# Designing an antibody Fv against a Spirosomataceae protein

The target is a large polyvalent protein-associated domain-containing protein from Spirosomataceae, or possibly one domain of it.

Target sequence: MELSLLRRLARERVKQDLVLPNVGIYREELGAEIRFNMAGVKECINQPFDPYREKILLLIDGLEEALLNATYVGFTSQQNHNRQHVVGYHFFETRIGGKTAYFNVQLTVQNQNYLYSITESIRWETLEQKNT

Starting Fv, numbered sequentially along each chain: VH: EVKLHQSGAELVNPGASVKISCKAPGYTSKHDLYEWVKQRPGHGLEWIGEIFPYYGLINYNEKFKDKATFTADTSSNTAYMQLSSLTSDDSAVYYCAKNSFQYWGQGTTVTVSS VL: DIELTQSPSSMYASLGERVTITCKASQDIDGFLNWFQQKPGKSPKTLIYHTNILADGVPSRFSGSGSGQDYSLIISSLEFEDMGIYYCLQDKTLPLTFGGGTKLELK

Predicted structure:
Amino acid sequence: MELSLLRRLARERVKQDLVLPNVGIYREELGAEIRFNMAGVKECINQPFDPYREKILLLIDGLEEALLNATYVGFTSQQNHNRQHVVGYHFFETRIGGKTAYFNVQLTVQNQNYLYSITESIRWETLEQKNT
Amino acid sequence: EVKLHQSGAELVNPGASVKISCKAPGYTSKHDLYEWVKQRPGHGLEWIGEIFPYYGLINYNEKFKDKATFTADTSSNTAYMQLSSLTSDDSAVYYCAKNSFQYWGQGTTVTVSS
Amino acid sequence: DIELTQSPSSMYASLGERVTITCKASQDIDGFLNWFQQKPGKSPKTLIYHTNILADGVPSRFSGSGSGQDYSLIISSLEFEDMGIYYCLQDKTLPLTFGGGTKLELK
């Protein structure tokens, strides 16, 4: 019951506070803002994650600050020809529930950045550039 | 055994408004959610909408957006639903529930006279 | 809006029988389906969350199953106190929507 409540709150909070107002979180490494859409919000909520409850709490109360404070890790080009609208993904490291986690930020062919998912790991071998 | 206490039955004229209260016992949480449900004979249950009081987030079922208005007072642990411009179609039992229907109120019967 | 179709709309069953009530959603709701019981003159009571999680204080003779669009509530051995109307509710997508109800009566 509590997780169902928290998931609904997270979805509505991000929708009303970030998606509908078209809020952007500026990152110097991108020279641009990270924005939000409902596809990314649904993916962040629905993707398995350990610790899951703490990820959902982050979406409710701490997402913007966590994105501002996350450490840029690198970029991976999209090489799947079935995803022609995607240039690639930027990854930012954060901590959720005392564990390392990653914001996966999708870069589109329209040069827009959207938070796509929050993951437990990344494929380090696919990063195309130095990790400063 | 936690129960929500709703305000009493209302008999009102067409065009009037009513405000139903829903008081929860115990502690408040920033994650609290109040839900409102309508029940008419032969129409089953309809979700009117919800309010997350701490965050000020409100979702109305589109069918009720011009009918219902939600407010809440966290200091008294009470949610409110106001129904406006009442017609005979608004005659029903109205329930509040808390935290994804974990707790229910006893219901408030609203009767709109003809 | 996601439409929930409950079957049957009403039924008679004897004490001790196994009862199954179904709820079909108009689209995939990914297990976000809940079950409620309403006895005559009373408020609804939550029985099951998220397909198969029993609410506190609900007897173990109640269970739920399903996935995708198709869900069931099962009473393994019907008792007198189980008479009433049963509703399903989806909470995948706003607005939240209820099924039409299933009236369960004792023979």
């Amino acid at each position: 019951m509590e997780l169902s409540l928290l998931r609904r709150l997270a979805r509505e909070r991000v929708k009303q506070d970030l998606v509908l107002p078209n809020v952007g979180i500026y990152r110097e490494e991108l020279g641009a803002e990270i924005r939000f859409n409902m596809a990314g919000v649904k993916e962040c909520i629905n993707q398995p994650f350990d610790p899951y409850r703490e990820k959902i709490l982050l979406l409710i109360d701490g997402l913007e600050e966590a994105l501002l404070n996350a450490t840029y890790v690198g970029f991976t080009s999209q090489q799947n020809h079935n995803r022609q609208h995607v240039v690639g993904y930027h990854f930012f490291e954060t901590r959720i529930g005392g564990k390392t986690a990653y914001f996966n930020v999708q870069l589109t062919v329209q040069n827009q950045n959207y938070l796509y998912s929050i993951t437990e790991s990344i494929r380090w071998e696919t990063l195309e550039q130095k990790n400063t | 055994e936690v129960k929500l206490h709703q305000s009493g039955a209302e008999l009102v004229n067409p065009g009037a408004s009513v405000k139903i209260s829903c008081k929860a016992p115990g502690y408040t949480s920033k994650h609290d959610l109040y839900e409102w449900v309508k029940q008419r004979p032969g129409h089953g249950l309809e979700w009117i909408g919800e309010i997350f009081p701490y965050y000020g987030l409100i979702n109305y079922n589109e069918k009720f957006k011009d009918k219902a208005t939600f407010t809440a007072d966290t200091s008294s642990n009470t949610a409110y639903m106001q129904l406006s411009s009442l017609t005979s179609d608004d005659s029903a039992v109205y329930y509040c529930a808390k935290n994804s229907f974990q707790y229910w109120g006893q219901g408030t019967t609203v009767t709109v006279s003809s | 809006d996601i439409e929930l179709t409950q079957s049957p709309s009403s039924m008679y069953a004897s004490l001790g029988e196994r009862v199954t009530i179904t709820c079909k959603a108009s689209q995939d709701i990914d297990g976000f389906l809940n079950w409620f019981q309403q006895k005559p003159g009373k408020s609804p009571k939550t029985l099951i969350y998220h397909t198969n999680i029993l609410a506190d204080g609900v007897p173990s003779r109640f269970s739920g199953s399903g996935s995708g669009q198709d869900y069931s509530l099962i009473i393994s051995s019907l008792e007198f106190e189980d008479m009433g109307i049963y509703y399903c509710l989806q909470d995948k997508t706003l607005p939240l929507t209820f099924g039409g109800g299933t009236k369960l009566e004792l023979k």

All structures and binding effects here are computed rather than measured.

1. Light-chain L94, in CDR-L3, only grazes target E12. Is the L94D variant predicted to bind better than, worse than or the same as the starting design? Better. D94 forms a salt bridge with target R8, while heavy-chain E35 loses its own to R8 and heavy-chain N59 loses a hydrogen bond to target Q16. Heavy-chain F52 and Y55 now reach target E12 and R13, respectively. The new charge pair probably outweighs the cost of having D94 and heavy-chain E50 near the acidic E12. This variant becomes the template, the best design so far, on which further replacements are made.

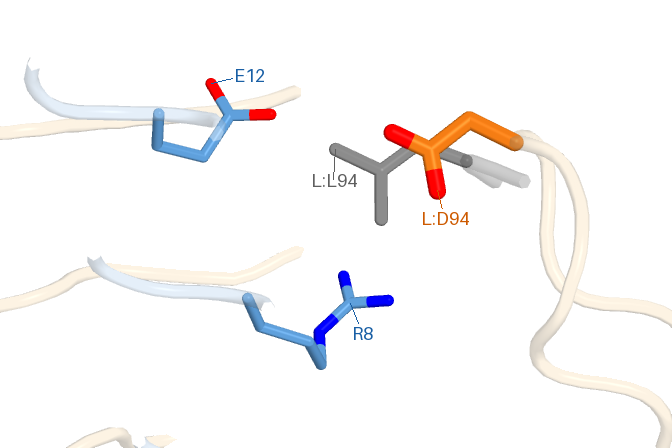
Light-chain L94D beside target R8 and E12, with the old side chain gray, the new one orange and target residues blue. Each close-up shows one of several predicted models, with close polar atoms joined by dashes; the text follows the consensus of the predictions, so the two can differ.

2. Heavy-chain Y55, in CDR-H2, rests against target L9, R13, I60 and D61 and hydrogen-bonds to D61, while light-chain F32, in CDR-L1, lies against target R7. Is Y55F with F32Y a predicted improvement or a regression? Neither; it performs on par. F55 keeps only L9 and R13, and Y32 adds a hydrogen bond to R7. Target R8 also trades its salt bridge with light-chain D94 for one with heavy-chain E35. Gains and losses may cancel, or neither hydroxyl may matter much. The template stands.

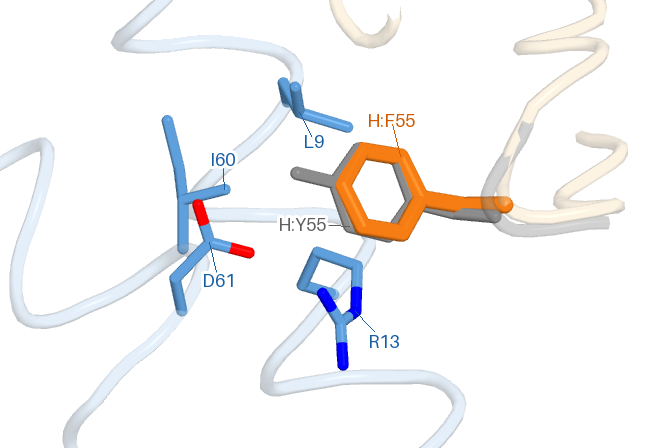
Heavy-chain Y55F with target L9, R13, I60 and D61.

3. This trial pairs heavy-chain Y55T, at that same tyrosine, with light-chain L96H, at a CDR-L3 leucine touching target R8. Does the pair weaken or strengthen predicted binding? It weakens it greatly, and no reliable bound structure emerges. Threonine is probably too short to cover the tyrosine's patch, and a polar histidine may sit poorly against R8, but their effects cannot be separated. Neither is kept.

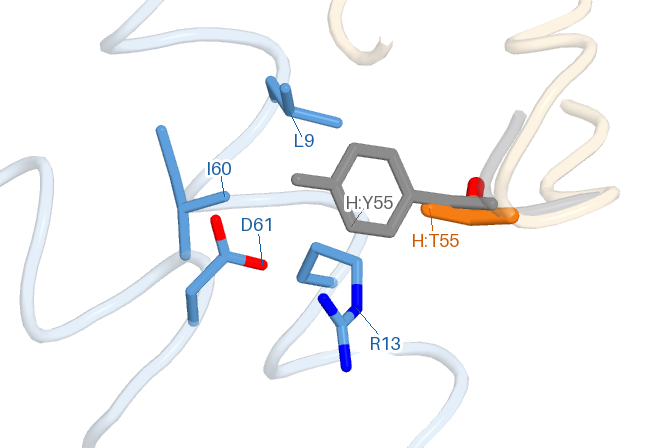
Heavy-chain Y55T, overlaid on the template's pose, with target L9, R13, I60 and D61.

4. Heavy-chain F52, in CDR-H2, covers target R8, L9 and E12, whereas the light-chain framework residue Y49 has no consistent target contact in this template. Does F52P with Y49N give better predicted affinity? No, much poorer affinity. P52 retains only L9, heavy-chain Y55 loses target L9 and R13, and N49 touches target M1. Proline plausibly removes a broad contact surface and distorts the loop, although Y49N may contribute. Both are discarded.

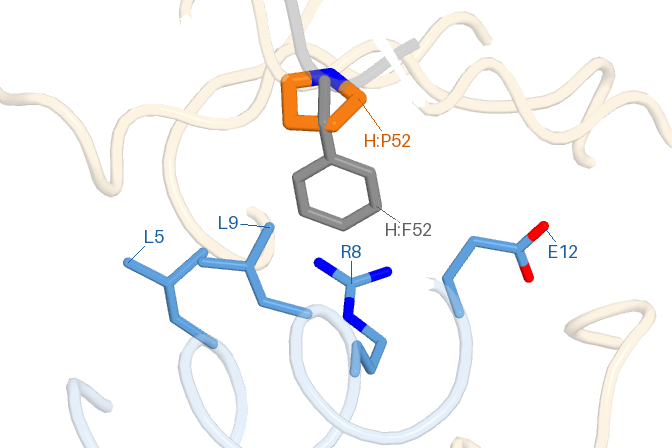
Heavy-chain F52P with target L5, R8, L9 and E12.

5. Heavy-chain L57, in CDR-H2, lies along target E12, R13 and Q16. Is L57N harmful or helpful to predicted binding? Harmful, apparently. N57 keeps all three neighbors and even hydrogen-bonds to Q16, while target R8 exchanges light-chain D94 for heavy-chain E35 and S100. Leucine may be better suited to the nonpolar stems of these long target side chains, and a new hydrogen bond need not repay the cost of taking an amide out of water. Leucine stays.

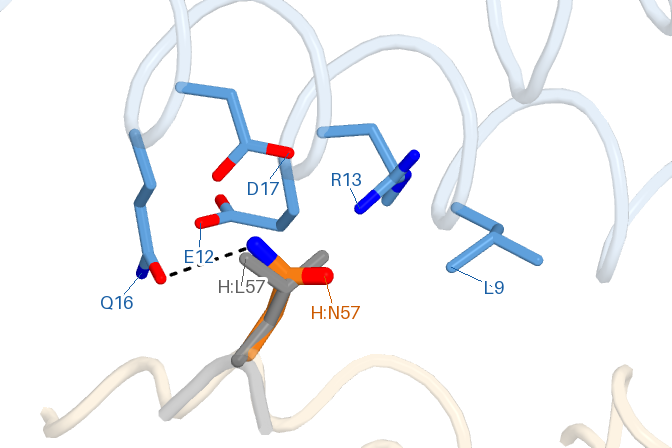
Heavy-chain L57N with target L9, E12, R13, Q16 and D17.

6. Heavy-chain Y55D alone replaces the tyrosine that spans target L9, R13, I60 and D61. Would a colleague be right to expect poorer binding? Yes, predicted binding is far poorer, and the complex cannot be modelled with confidence. Aspartate likely strips the ring from the nonpolar L9 and I60 while bringing a negative charge toward D61. Losing the ring could also explain trial 3, whereas phenylalanine preserves it in trial 2. The template is unchanged.

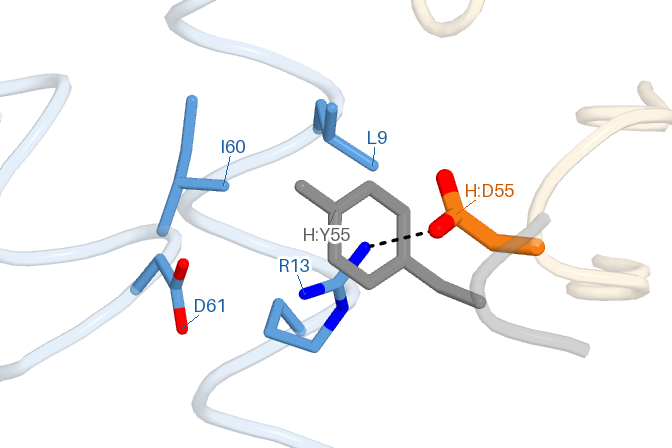
Heavy-chain Y55D with target L9, R13, I60 and D61.

7. In CDR-L3, light-chain T93 makes no lasting target contact and L96 touches target R8. Is T93R with L96M predicted to be better, worse or the same? Better. R93 still has no lasting contact, M96 stays against R8, and heavy-chain E50 now also presses against R8. Flexible methionine may help the arginine settle in, but the contacts explain little, and neither replacement can be credited alone. Both enter the template.

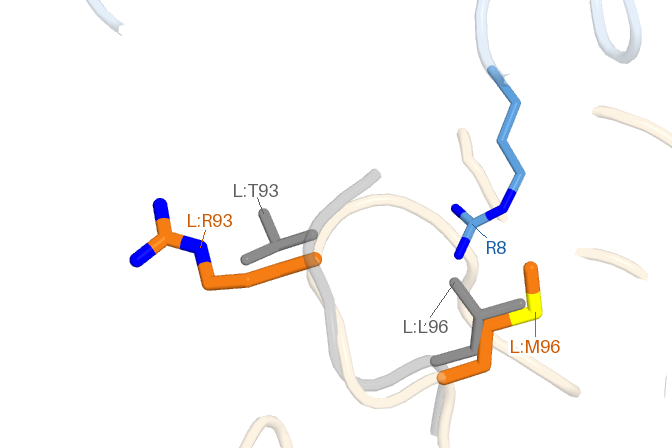
Light-chain L96M and T93R with target R8.

8. Heavy-chain K30, in CDR-H1, forms a salt bridge with target D61, which also accepts a hydrogen bond from heavy-chain Y55. Is K30Y with Y55W an improvement or a regression in predicted binding? A regression. Y30 moves against target L6 and L57, and W55 keeps the tyrosine's four neighbors, but both polar bonds to D61 vanish. Heavy-chain H31 also loses target L9. The extra aromatic surface seems not to compensate for leaving D61 unpaired, though either replacement could be responsible. Neither is carried forward.

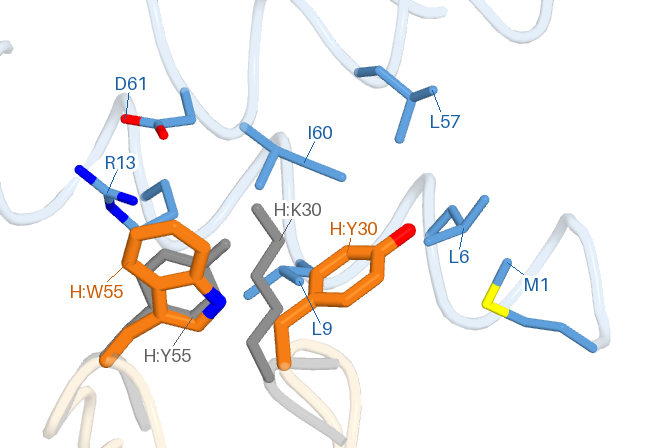
Heavy-chain Y55W and K30Y with target M1, L6, L9, R13, L57, I60 and D61.

9. In the current template, light-chain Y49 touches target M1. Does Y49I weaken or strengthen modelled binding? Neither; it holds steady. I49 has no persistent target contact, suggesting that this touch at the target's N-terminus is worth little. That also points toward F52P as the likelier problem in trial 4. The template keeps Y49.

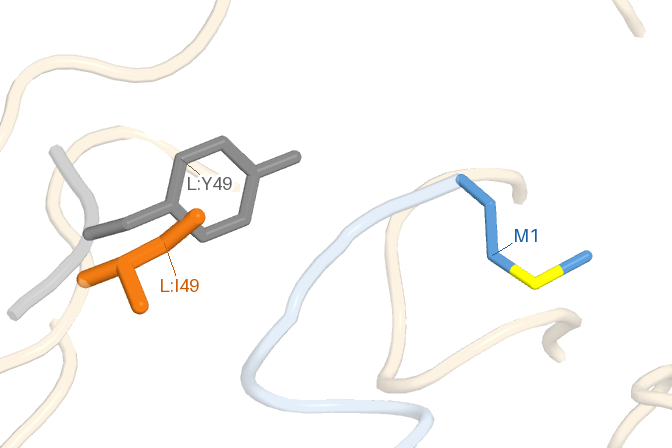
Light-chain Y49I with target M1.

10. Light-chain F32Y now comes alone, adding a hydroxyl to the ring that lies against target R7. Does it give better predicted affinity than the template has? No, about equal affinity. Y32 only brushes target R7 and N46, and the hydrogen bond of trial 2 does not reappear. This position seems peripheral, accepting either ring, and F32 remains.

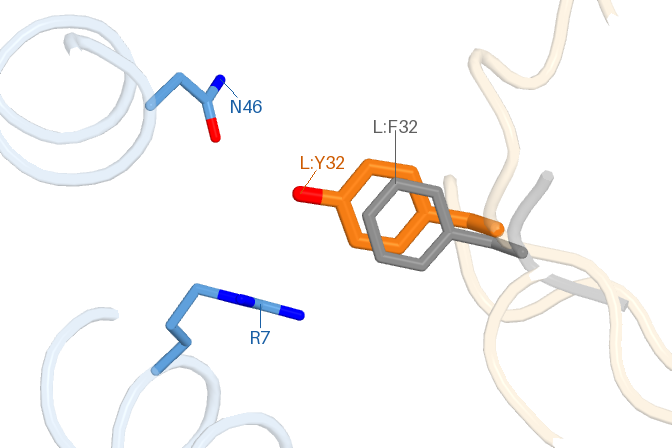
Light-chain F32Y with target R7 and N46.

11. Heavy-chain F52 covers target R8, L9 and E12, and heavy-chain N59, also in CDR-H2, touches E12. Is F52M with N59S harmful or helpful in the prediction? Very harmful, apparently, with no dependable binding pose. Both trials that remove F52 fare badly, suggesting that its flat ring supports the target helix in a way proline and methionine cannot. Each includes a second replacement, however, and shortening N59 may matter here. Both are dropped.

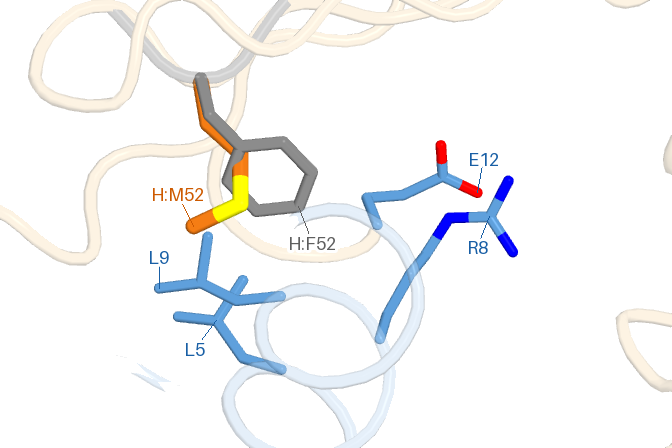
Heavy-chain F52M, overlaid on the template's pose, with target L5, R8, L9 and E12.

12. Heavy-chain L33, in CDR-H1, sits against target L5. Is it true, as a colleague might suppose, that L33F binds more poorly than the template? Yes, it is predicted to bind much more poorly. F33 still meets L5 and additionally reaches target R8, so the contacts alone do not explain the loss. The larger, rigid ring may crowd the space around R8. Leucine is retained.

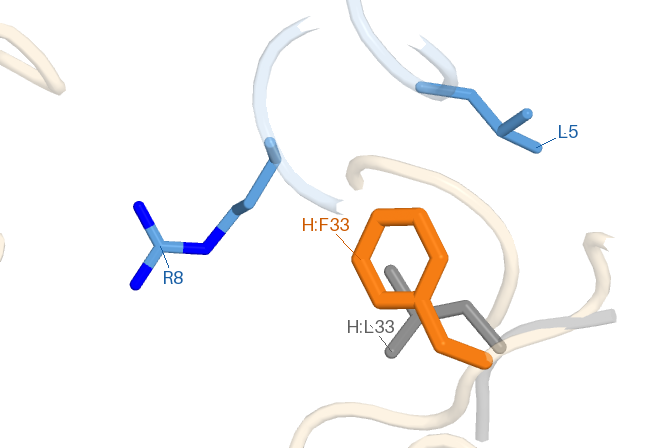
Heavy-chain L33F with target L5 and R8.

13. Heavy-chain S100, in CDR-H3, just skims target S4 and L5, and light-chain D30, in CDR-L1, has no regular target contact. Is S100R with D30E predicted to bind better, worse or the same? Better. R100 hydrogen-bonds to S4 and lies against S4, L5 and R8, while E30 remains without a regular contact. The longer side chain's reach probably outweighs repulsion from target R8, though D30E is not tested separately. Both join the template.

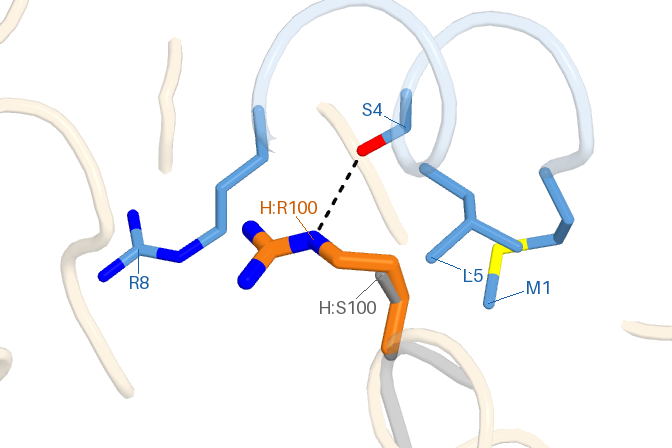
Heavy-chain S100R with target M1, S4, L5 and R8.

14. Light-chain D94 now forms salt bridges with target R8 and R11, while still lying near target E12. Is D94L, which restores the starting residue, a predicted improvement or a regression? A large regression, with no trustworthy model of the complex. Leucine cannot pair with either arginine, which supports the inference from trial 1 that a negative charge suits this spot. D94 stays.

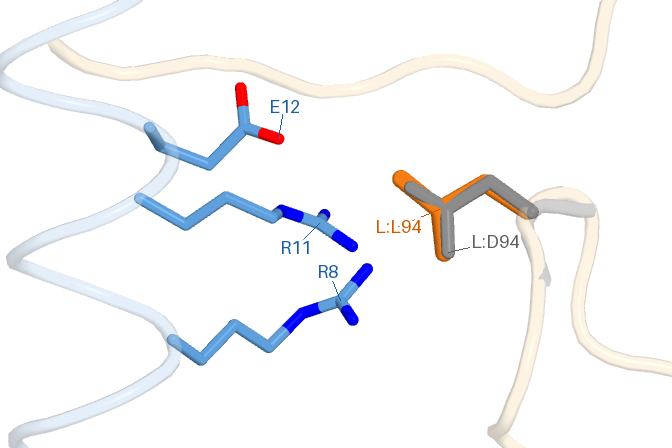
Light-chain D94L, overlaid on the template's pose, with target R8, R11 and E12.

The best design is the template from trial 13, predicted to bind far better than the start. It carries heavy-chain S100R and light-chain D30E, T93R, L94D and L96M.

Final sequence: VH: EVKLHQSGAELVNPGASVKISCKAPGYTSKHDLYEWVKQRPGHGLEWIGEIFPYYGLINYNEKFKDKATFTADTSSNTAYMQLSSLTSDDSAVYYCAKNRFQYWGQGTTVTVSS VL: DIELTQSPSSMYASLGERVTITCKASQDIEGFLNWFQQKPGKSPKTLIYHTNILADGVPSRFSGSGSGQDYSLIISSLEFEDMGIYYCLQDKRDPMTFGGGTKLELK

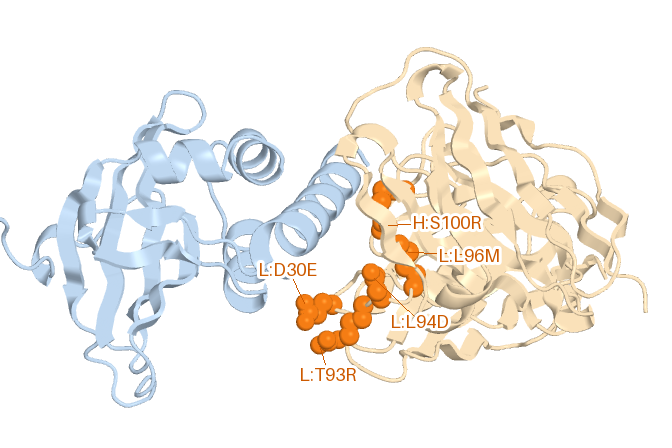
The whole final complex, with the target pale blue, the binder pale orange and side chains that differ from the start as orange spheres.

The predictions favor a binder that covers the target's helical stretch from S4 to Q16 and reaches the nearby I60 and D61. Target R8 is central and favors acidic partners: heavy-chain E50 and, most clearly, light-chain D94, which also pairs with target R11. Around target L9, they favor aromatic rings at heavy-chain 52 and 55, with tyrosine or perhaps phenylalanine at 55 and a lysine at heavy-chain 30 to meet target D61. Leucine suits heavy-chain 33, against target L5, and heavy-chain 57, along target E12, R13 and Q16. Arginine at heavy-chain 100 and methionine at light-chain 96 also look favorable, though each comes with a companion replacement.

The predictions argue against a short or acidic side chain at heavy-chain 55, a bulky ring at heavy-chain 33, asparagine at heavy-chain 57, leucine at light-chain 94 and, less certainly, losing the ring at heavy-chain 52. The replacements tried alone at light-chain 32 and 49 make little predicted difference.